# Mutating a helical minibinder against a MazG-like protein

A helical surface that mixes hydrophobic side chains with acidic and basic ones poses a chemical problem: a binder has to cover the nonpolar patches without burying charges that have no partner. This site on a MazG-like family protein from an unclassified Streptomyces presented that problem to a 79-residue minibinder.

Target sequence: MDNVWKTIGALAARFDEHDRERGVEPQESMTLQILKIGEEFGEAAQAVIGAKGTNPRKGHSHTWSDVESEVADVIVTAMVALARMRPDAPAFFAEHLREKSERFL

Starting binder: SLLEALKKIFKFHLKLQREEAEKVKNNPEARRRLIEIAYGFIESMFKVFSDLGEDEIELEPEEREFIEFVYEEARKLAQ

A model of the two together, with the target as the first chain:
């Protein structure tokens, strides 16, 4: 788990540096990051519909492996968003997950 | 229904994209990224709607104008 958050943190820092160098205001950087999660959701929705073969003219345009990849992209993008919001994202997320799991497990 | 839920999500995100486009219009990098994000989202959702049997969804004038703007700007970026 620490290696995952280390990689996410490096991506977050790279994106923050890139935006800073190009004059993107921090609030706009954050808004665009949240909108990116929406874009990844759209791709996940497209993949599920394609894997189910809902449009018979297209057949199965996607596989369930494609769905897994799009879900992973949603997770990565959301983790980057959290890491850009706070330097303690790993500890914050671990506590959030612990609290949530106590309600259901 | 799934179609109605997806239409609500689509229009809500479209509204956020429109608001952000105005805020970033004078920053080339932020504008480019906004256009790429919006284009990808709109394309994905139109494909989903079409696969669900909805080839045309009801759009308000400001929604239609923004979608046309995104397509035009995305076309320019591809050159």
């Amino acid at each position: 788990m620490d290696n995952v958050w280390k990689t996410i943190g490096a991506l977050a820092a790279r994106f923050d540096e890139h935006d800073r160098e190009r004059g993107v205001e921090p609030q706009e950087s954050m808004t665009l990051q949240i909108l990116k999660i929406g874009e990844e959701f759209g791709e996940a929705a497209q993949a599920v519909i394609g894997a189910k073969g809902t449009n018979p003219r297209k057949g199965h345009s996607h596989t369930w492996s494609d769905v897994e990849s799009e879900v992973a992209d949603v997770i990565v993008t959301a983790m980057v968003a959290l890491a850009r919001m706070r330097p303690d994202a790993p500890a914050f997320f671990a506590e959030h997950l612990r609290e949530k799991s106590e309600r259901f497990l | 229904s799934l179609l109605e839920a997806l239409k609500k999500i689509f229009k809500f995100h479209l509204k956020l994209q429109r608001e952000e486009a105005e805020k970033v219009k004078n920053n080339p990098e932020a504008r480019r990224r906004l256009i790429e994000i919006a284009y990808g989202f709109i394309e994905s959702m139109f494909k989903v709607f079409s696969d669900l049997g909805e080839d045309e969804i009801e759009l308000e004038p400001e929604e239609r104008e923004f979608i046309e703007f995104v397509y035009e700007e995305a076309r320019k970026l591809a050159q």

All structures and binding outcomes here were computed, and none was measured. Each variant was made from, and compared with, the best design so far, called the parent. At the start, binder helices 1 and 2 and their connecting loop formed the interface.

## Variant 1: Glu20→Tyr, Asn27→Phe, Ser44→Leu

These mutations were computed to be strongly unfavorable. In the parent, binder Glu20 in helix 1 lay against target Thr31 and Leu35. The binder's loop residue Asn27 hydrogen-bonded to the backbone of target Arg22 and Gly23, and its Ser44, in helix 2, bonded to target Gln46. The variant could not be placed reliably on the target. Added bulk or lost hydrogen bonds may have been responsible, but no mutation could be singled out.

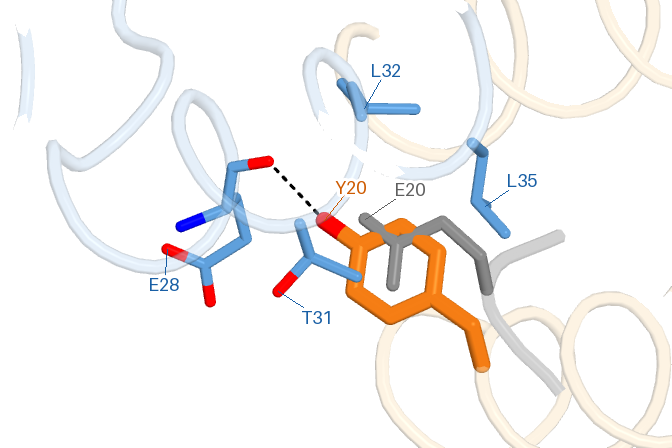
Glu20→Tyr near target Glu28, Thr31, Leu32 and Leu35, with the old side chain gray, the new one orange and target residues blue. The close-ups each come from a single predicted structure, whose polar contacts are dashed; the text counts only contacts that most of the models share.

## Variant 2: Arg33→Gln

This helix 2 mutation was computed to be favorable, and the variant became the parent. Arginine had formed a salt bridge with target Asp19 but also sat near target Arg84. Glutamine hydrogen-bonded to the same aspartate and kept the packing against target Leu32. Removing repulsion between the positive charges probably outweighed losing the salt bridge.

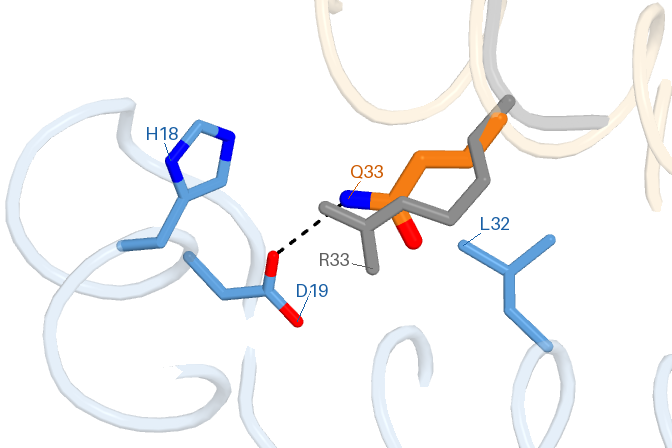
Arg33→Gln beside target His18, Asp19 and Leu32.

## Variant 3: His13→Gln, Asn27→Lys, Arg31→Lys

The combination was computed to be neutral and was dropped. In binder helix 1, His13 had only grazed target Gly38, whereas glutamine hydrogen-bonded to the backbone of target Leu35. Binder Lys27 traded the asparagine's backbone bonds for a salt bridge with target Glu28. Binder position 31 made no lasting contact with either side chain.

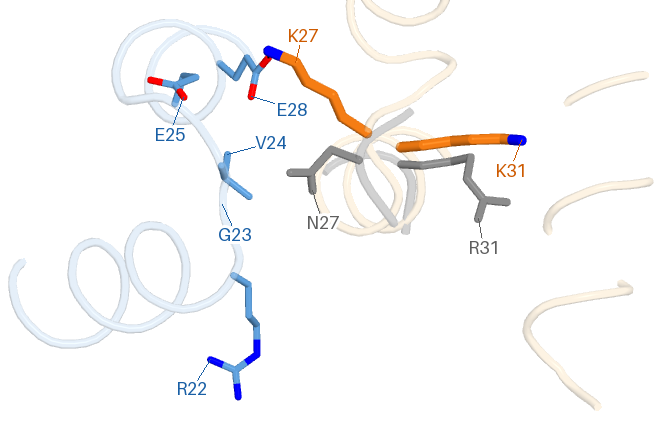
Asn27→Lys and Arg31→Lys, with target Arg22, Gly23 and Glu28.

## Variant 4: Asn27→Lys

Alone, this mutation was also computed to be neutral, leaving the parent unchanged. Lysine again paired with target Glu28 instead of bonding to the target's loop backbone, suggesting that the two polar arrangements were worth about the same.

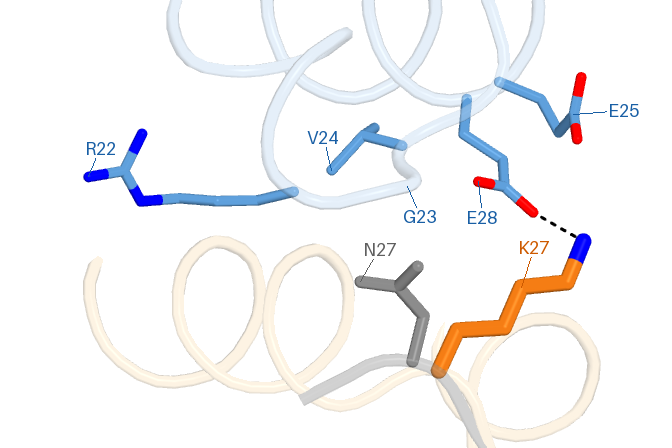
Asn27→Lys near target Arg22, Gly23 and Glu28.

## Variant 5: Val24→Lys, Gln33→Tyr, Met45→Val

This set was computed to be strongly unfavorable. Binder Val24 had rested on target Glu28, binder Gln33 had bonded to target Asp19, and binder Met45 had brushed target Phe41 and Gly42. A tyrosine ring may have fitted poorly in the glutamine's place, but no dependable complex emerged, so the cause stayed unresolved.

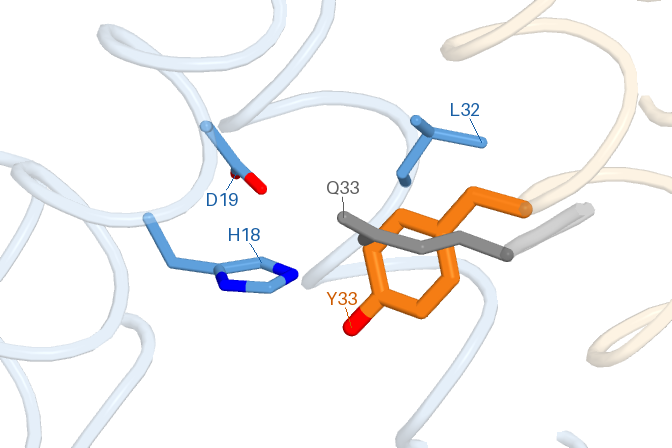
Gln33→Tyr with target His18, Asp19 and Leu32.

## Variant 6: Asp51→Leu

Leucine at this helix 2 position was computed to be neutral and was not kept. It retained contact with target Ile49 but lost the hydrogen bond to target Asn55 and the salt bridge to target Lys58. Binder Val48 and Leu52 gained packing against that isoleucine, which may have compensated.

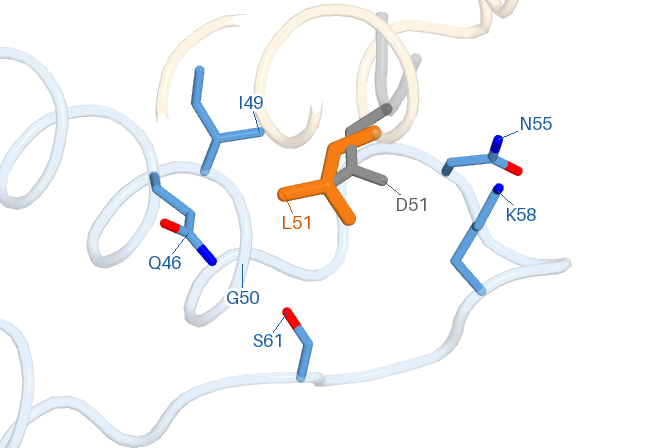
Asp51→Leu near target Ile49, Asn55 and Lys58.

## Variant 7: Glu20→Met, Asn27→Lys, Val48→Ala

Together these were computed to be neutral, so the parent stood. Binder Met20 added contacts with target Glu28 and Leu32, and the loop lysine formed its salt bridge again. Binder Ala48 still touched target Gln46 but no longer reached target Ala45. Gains and losses may have canceled, or each may have been small.

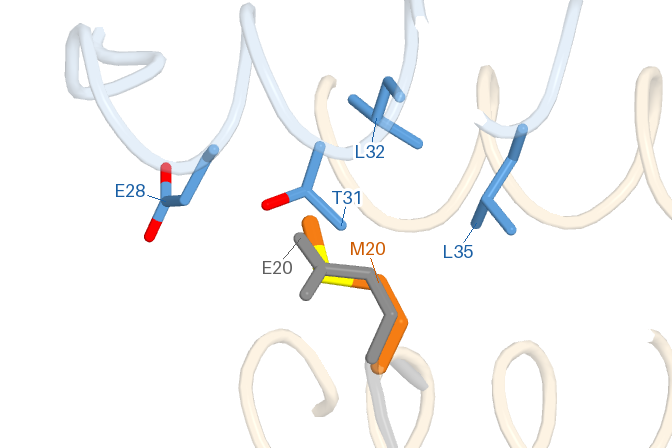
Glu20→Met beside target Glu28, Thr31, Leu32 and Leu35.

## Variant 8: Ser44→Ala

Removing this hydroxyl was computed to be neutral, and serine stayed. Alanine lost the hydrogen bond to target Gln46 but nestled against target Gly42, Glu43 and Gln46. Glycine lets helices approach closely, so small size plausibly mattered more here than polarity.

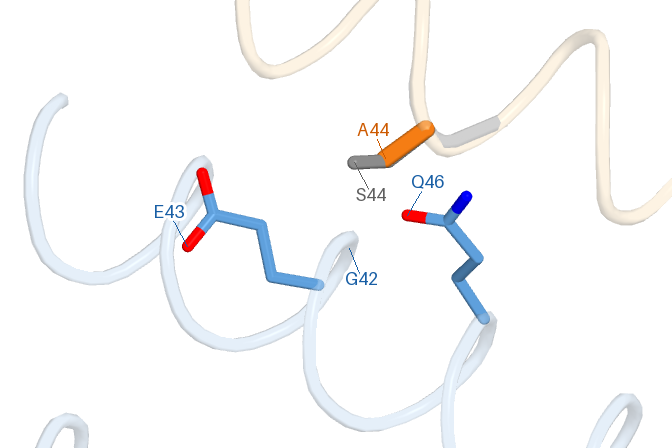
Ser44→Ala facing target Gly42, Glu43 and Gln46.

## Variant 9: Lys47→Gly

This helix 2 mutation was computed to be neutral and was set aside. Lysine had leaned on target Gln46, which glycine scarcely reached. That contact apparently contributed little, or was offset by new packing of binder Ser44 against target Glu43 and Gln46.

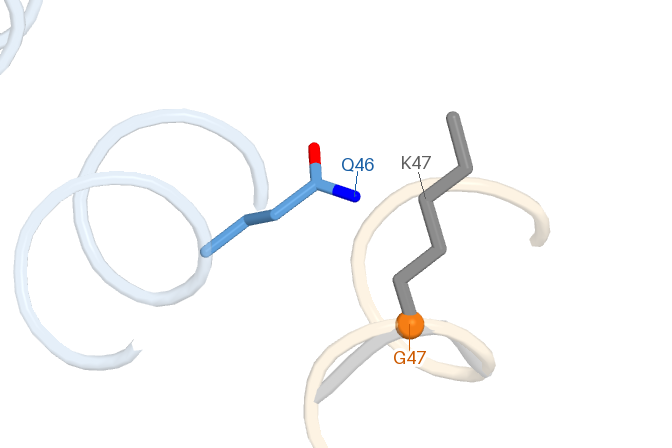
Lys47→Gly near target Gln46.

## Variant 10: Val24→Arg, Ile37→Tyr, Asp51→His

The three were computed to be strongly unfavorable. Binder Arg24 lost the valine's contact with target Glu28. Binder His51 touched target Ile49 and Lys58 without the aspartate's polar bonds, although leucine had shed those harmlessly. In helix 2, binder Tyr37 met target Leu32, Leu35 and Lys36, just as isoleucine had. Its ring may have crowded this patch, but the contacts did not explain so large a loss.

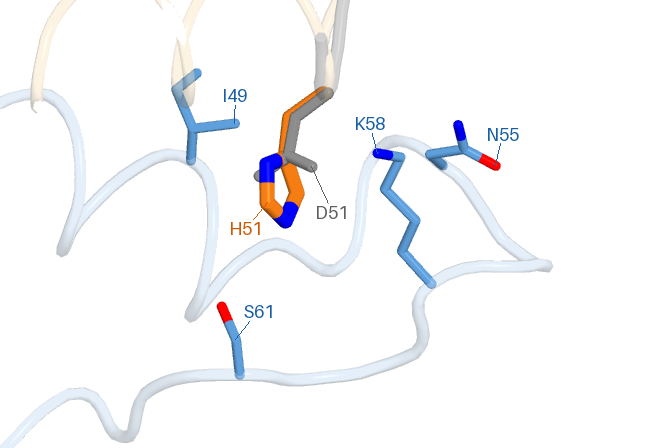
Asp51→His near target Ile49, Asn55 and Lys58.

## Variant 11: His13→Gln, Glu43→Lys, Lys47→Gln

This combination was computed to be favorable, and all three mutations entered the parent. Binder Gln13 hydrogen-bonded to the backbone of target Leu35. Binder Gln47 stayed against target Gln46 and added a hydrogen bond to target Lys58, a partner better suited to an amide than to another lysine. Binder position 43 had no persistent contact before or after. The new bonds may have helped, but credit could not be divided, and His13→Gln had already appeared in a neutral combination.

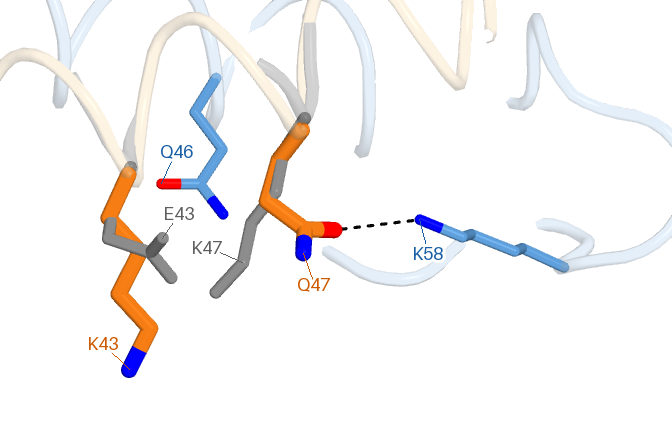
Lys47→Gln and Glu43→Lys, with target Gln46 and Lys58.

## Variant 12: Leu77→Met

The exchange was computed to be neutral and was not retained. Neither side chain engaged the target from this position in binder helix 3.

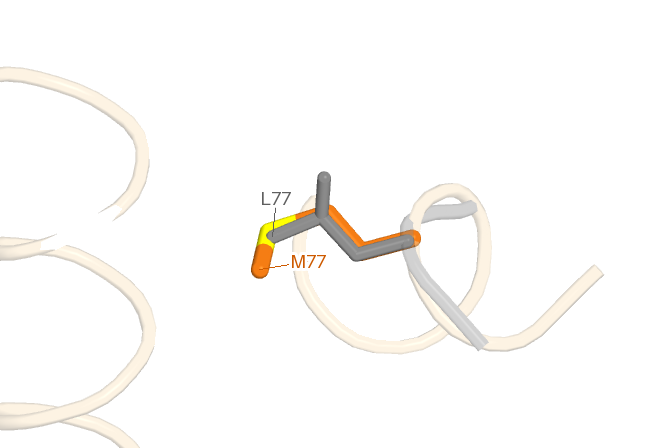
Leu77→Met, with no target residue close enough to draw.

## Variant 13: Glu20→Ala, Leu34→Asp, Gln47→Glu

These mutations were computed to be neutral overall, and the parent remained. Binder Ala20 removed a negative charge near target Glu28 but gave up most of the glutamate's packing. Binder Asp34 still touched target Leu32, a poor chemical partner for a carboxylate, while binder Glu47 formed a salt bridge with target Lys58. Better charge pairing may have balanced poorer hydrophobic contact.

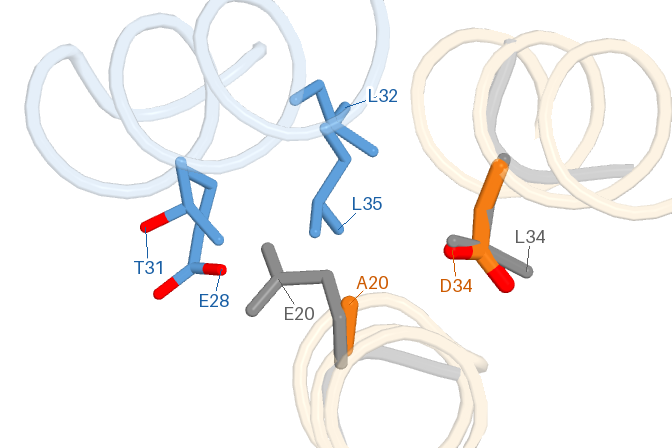
Glu20→Ala and Leu34→Asp near target Glu28, Thr31, Leu32 and Leu35.

## Variant 14: Glu20→Phe

Phenylalanine was computed to be neutral and was not adopted. It removed the like-charge pairing and spread across target Glu28, Thr31, Leu32 and Leu35. However, binder Leu34 lost contact with target Leu32, so the ring may have largely redistributed packing.

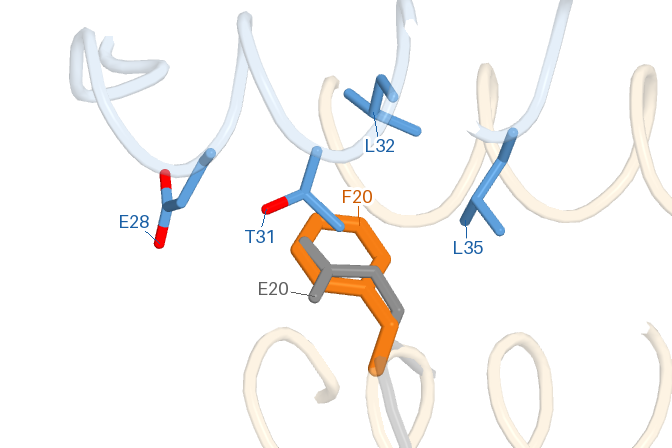
Glu20→Phe beside target Glu28, Thr31, Leu32 and Leu35.

## Variant 15: Leu6→Lys

This helix 1 mutation was computed to be unfavorable. Leucine had covered target Phe41, whereas lysine found no stable partner, and binder Ile9 lost its contact with the ring too. The charge probably disrupted a small hydrophobic cluster.

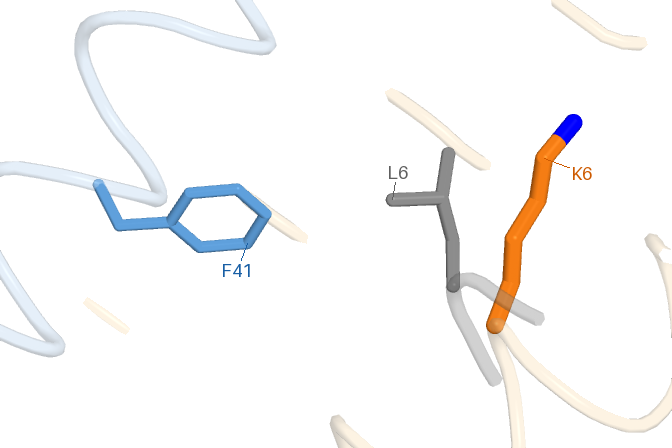
Leu6→Lys near target Phe41.

## Variant 16: Leu16→Ala

Shortening this helix 1 side chain was computed to be favorable, giving a new parent. Leucine had pressed against target Leu35, which alanine only skimmed. The contacts did not explain the gain, though relief of crowding or alanine's strong helix preference may have contributed.

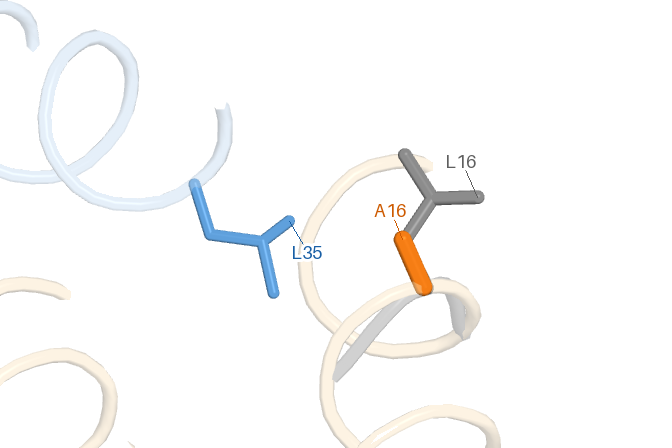
Leu16→Ala beside target Leu35.

## Variant 17: Glu20→Phe

In the parent carrying Ala16, this mutation was again computed to be neutral and was left out. The ring covered the same target residues, and binder Leu34 again parted from target Leu32. Trimming the neighboring side chain had apparently not changed that trade.

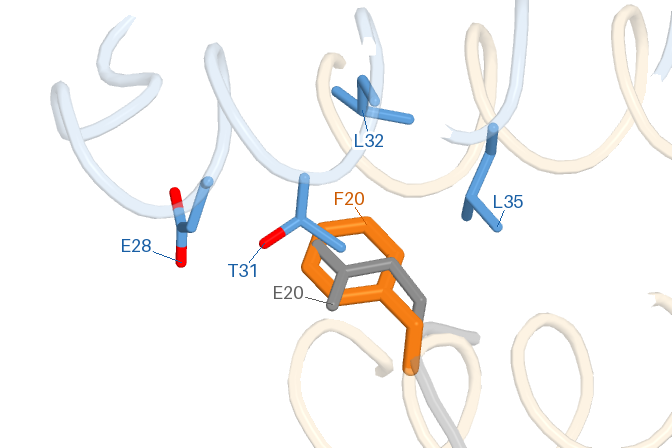
Glu20→Phe with target Glu28, Thr31, Leu32 and Leu35.

## The resulting design

The best design was variant 16, carrying His13→Gln, Leu16→Ala, Arg33→Gln, Glu43→Lys and Lys47→Gln. It was computed to be far more favorable than the start, with a confidently predicted interface. In that model, binder Gln47 touched target Gln46 but lacked the earlier hydrogen bond to target Lys58.

Final binder: SLLEALKKIFKFQLKAQREEAEKVKNNPEARRQLIEIAYGFIKSMFQVFSDLGEDEIELEPEEREFIEFVYEEARKLAQ

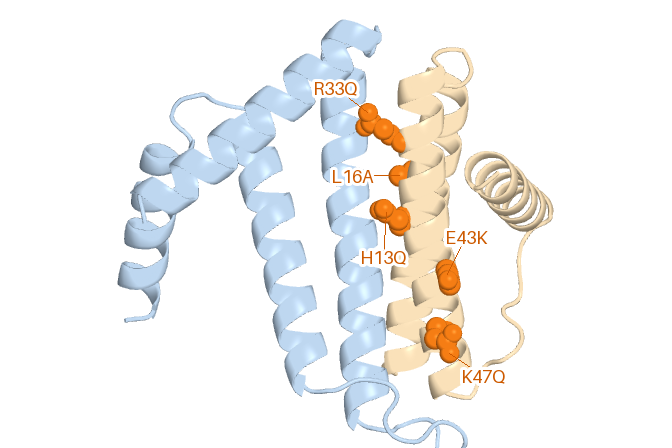
The final complex, with the target pale blue, the binder pale orange and side chains that differ from the start as orange spheres.

## What this target wants from a binder

The predictions favored a hydrophobic face with polar contacts around it. Binder Leu6 and Ile9 covered target Phe41, binder Ile37 met target Leu32 and Leu35, binder Phe41 lay over target Gly38 and Glu39, and binder Val48 touched target Ala45. Single mutations supported neutral glutamine over arginine at binder position 33, near target Asp19 and Arg84, and alanine over leucine at binder position 16. Binder Gln13, Lys43 and Gln47 were favored only as a group.

Several binder positions tolerated alternatives: 20 took alanine, methionine or phenylalanine, 27 took lysine, 44 took alanine, and 51 took leucine. Extra contacts alone did not ensure better predicted binding. The predictions argued against lysine at binder position 6 and, less specifically, against introducing several bulkier interface side chains at once, a feature of every strongly unfavorable variant.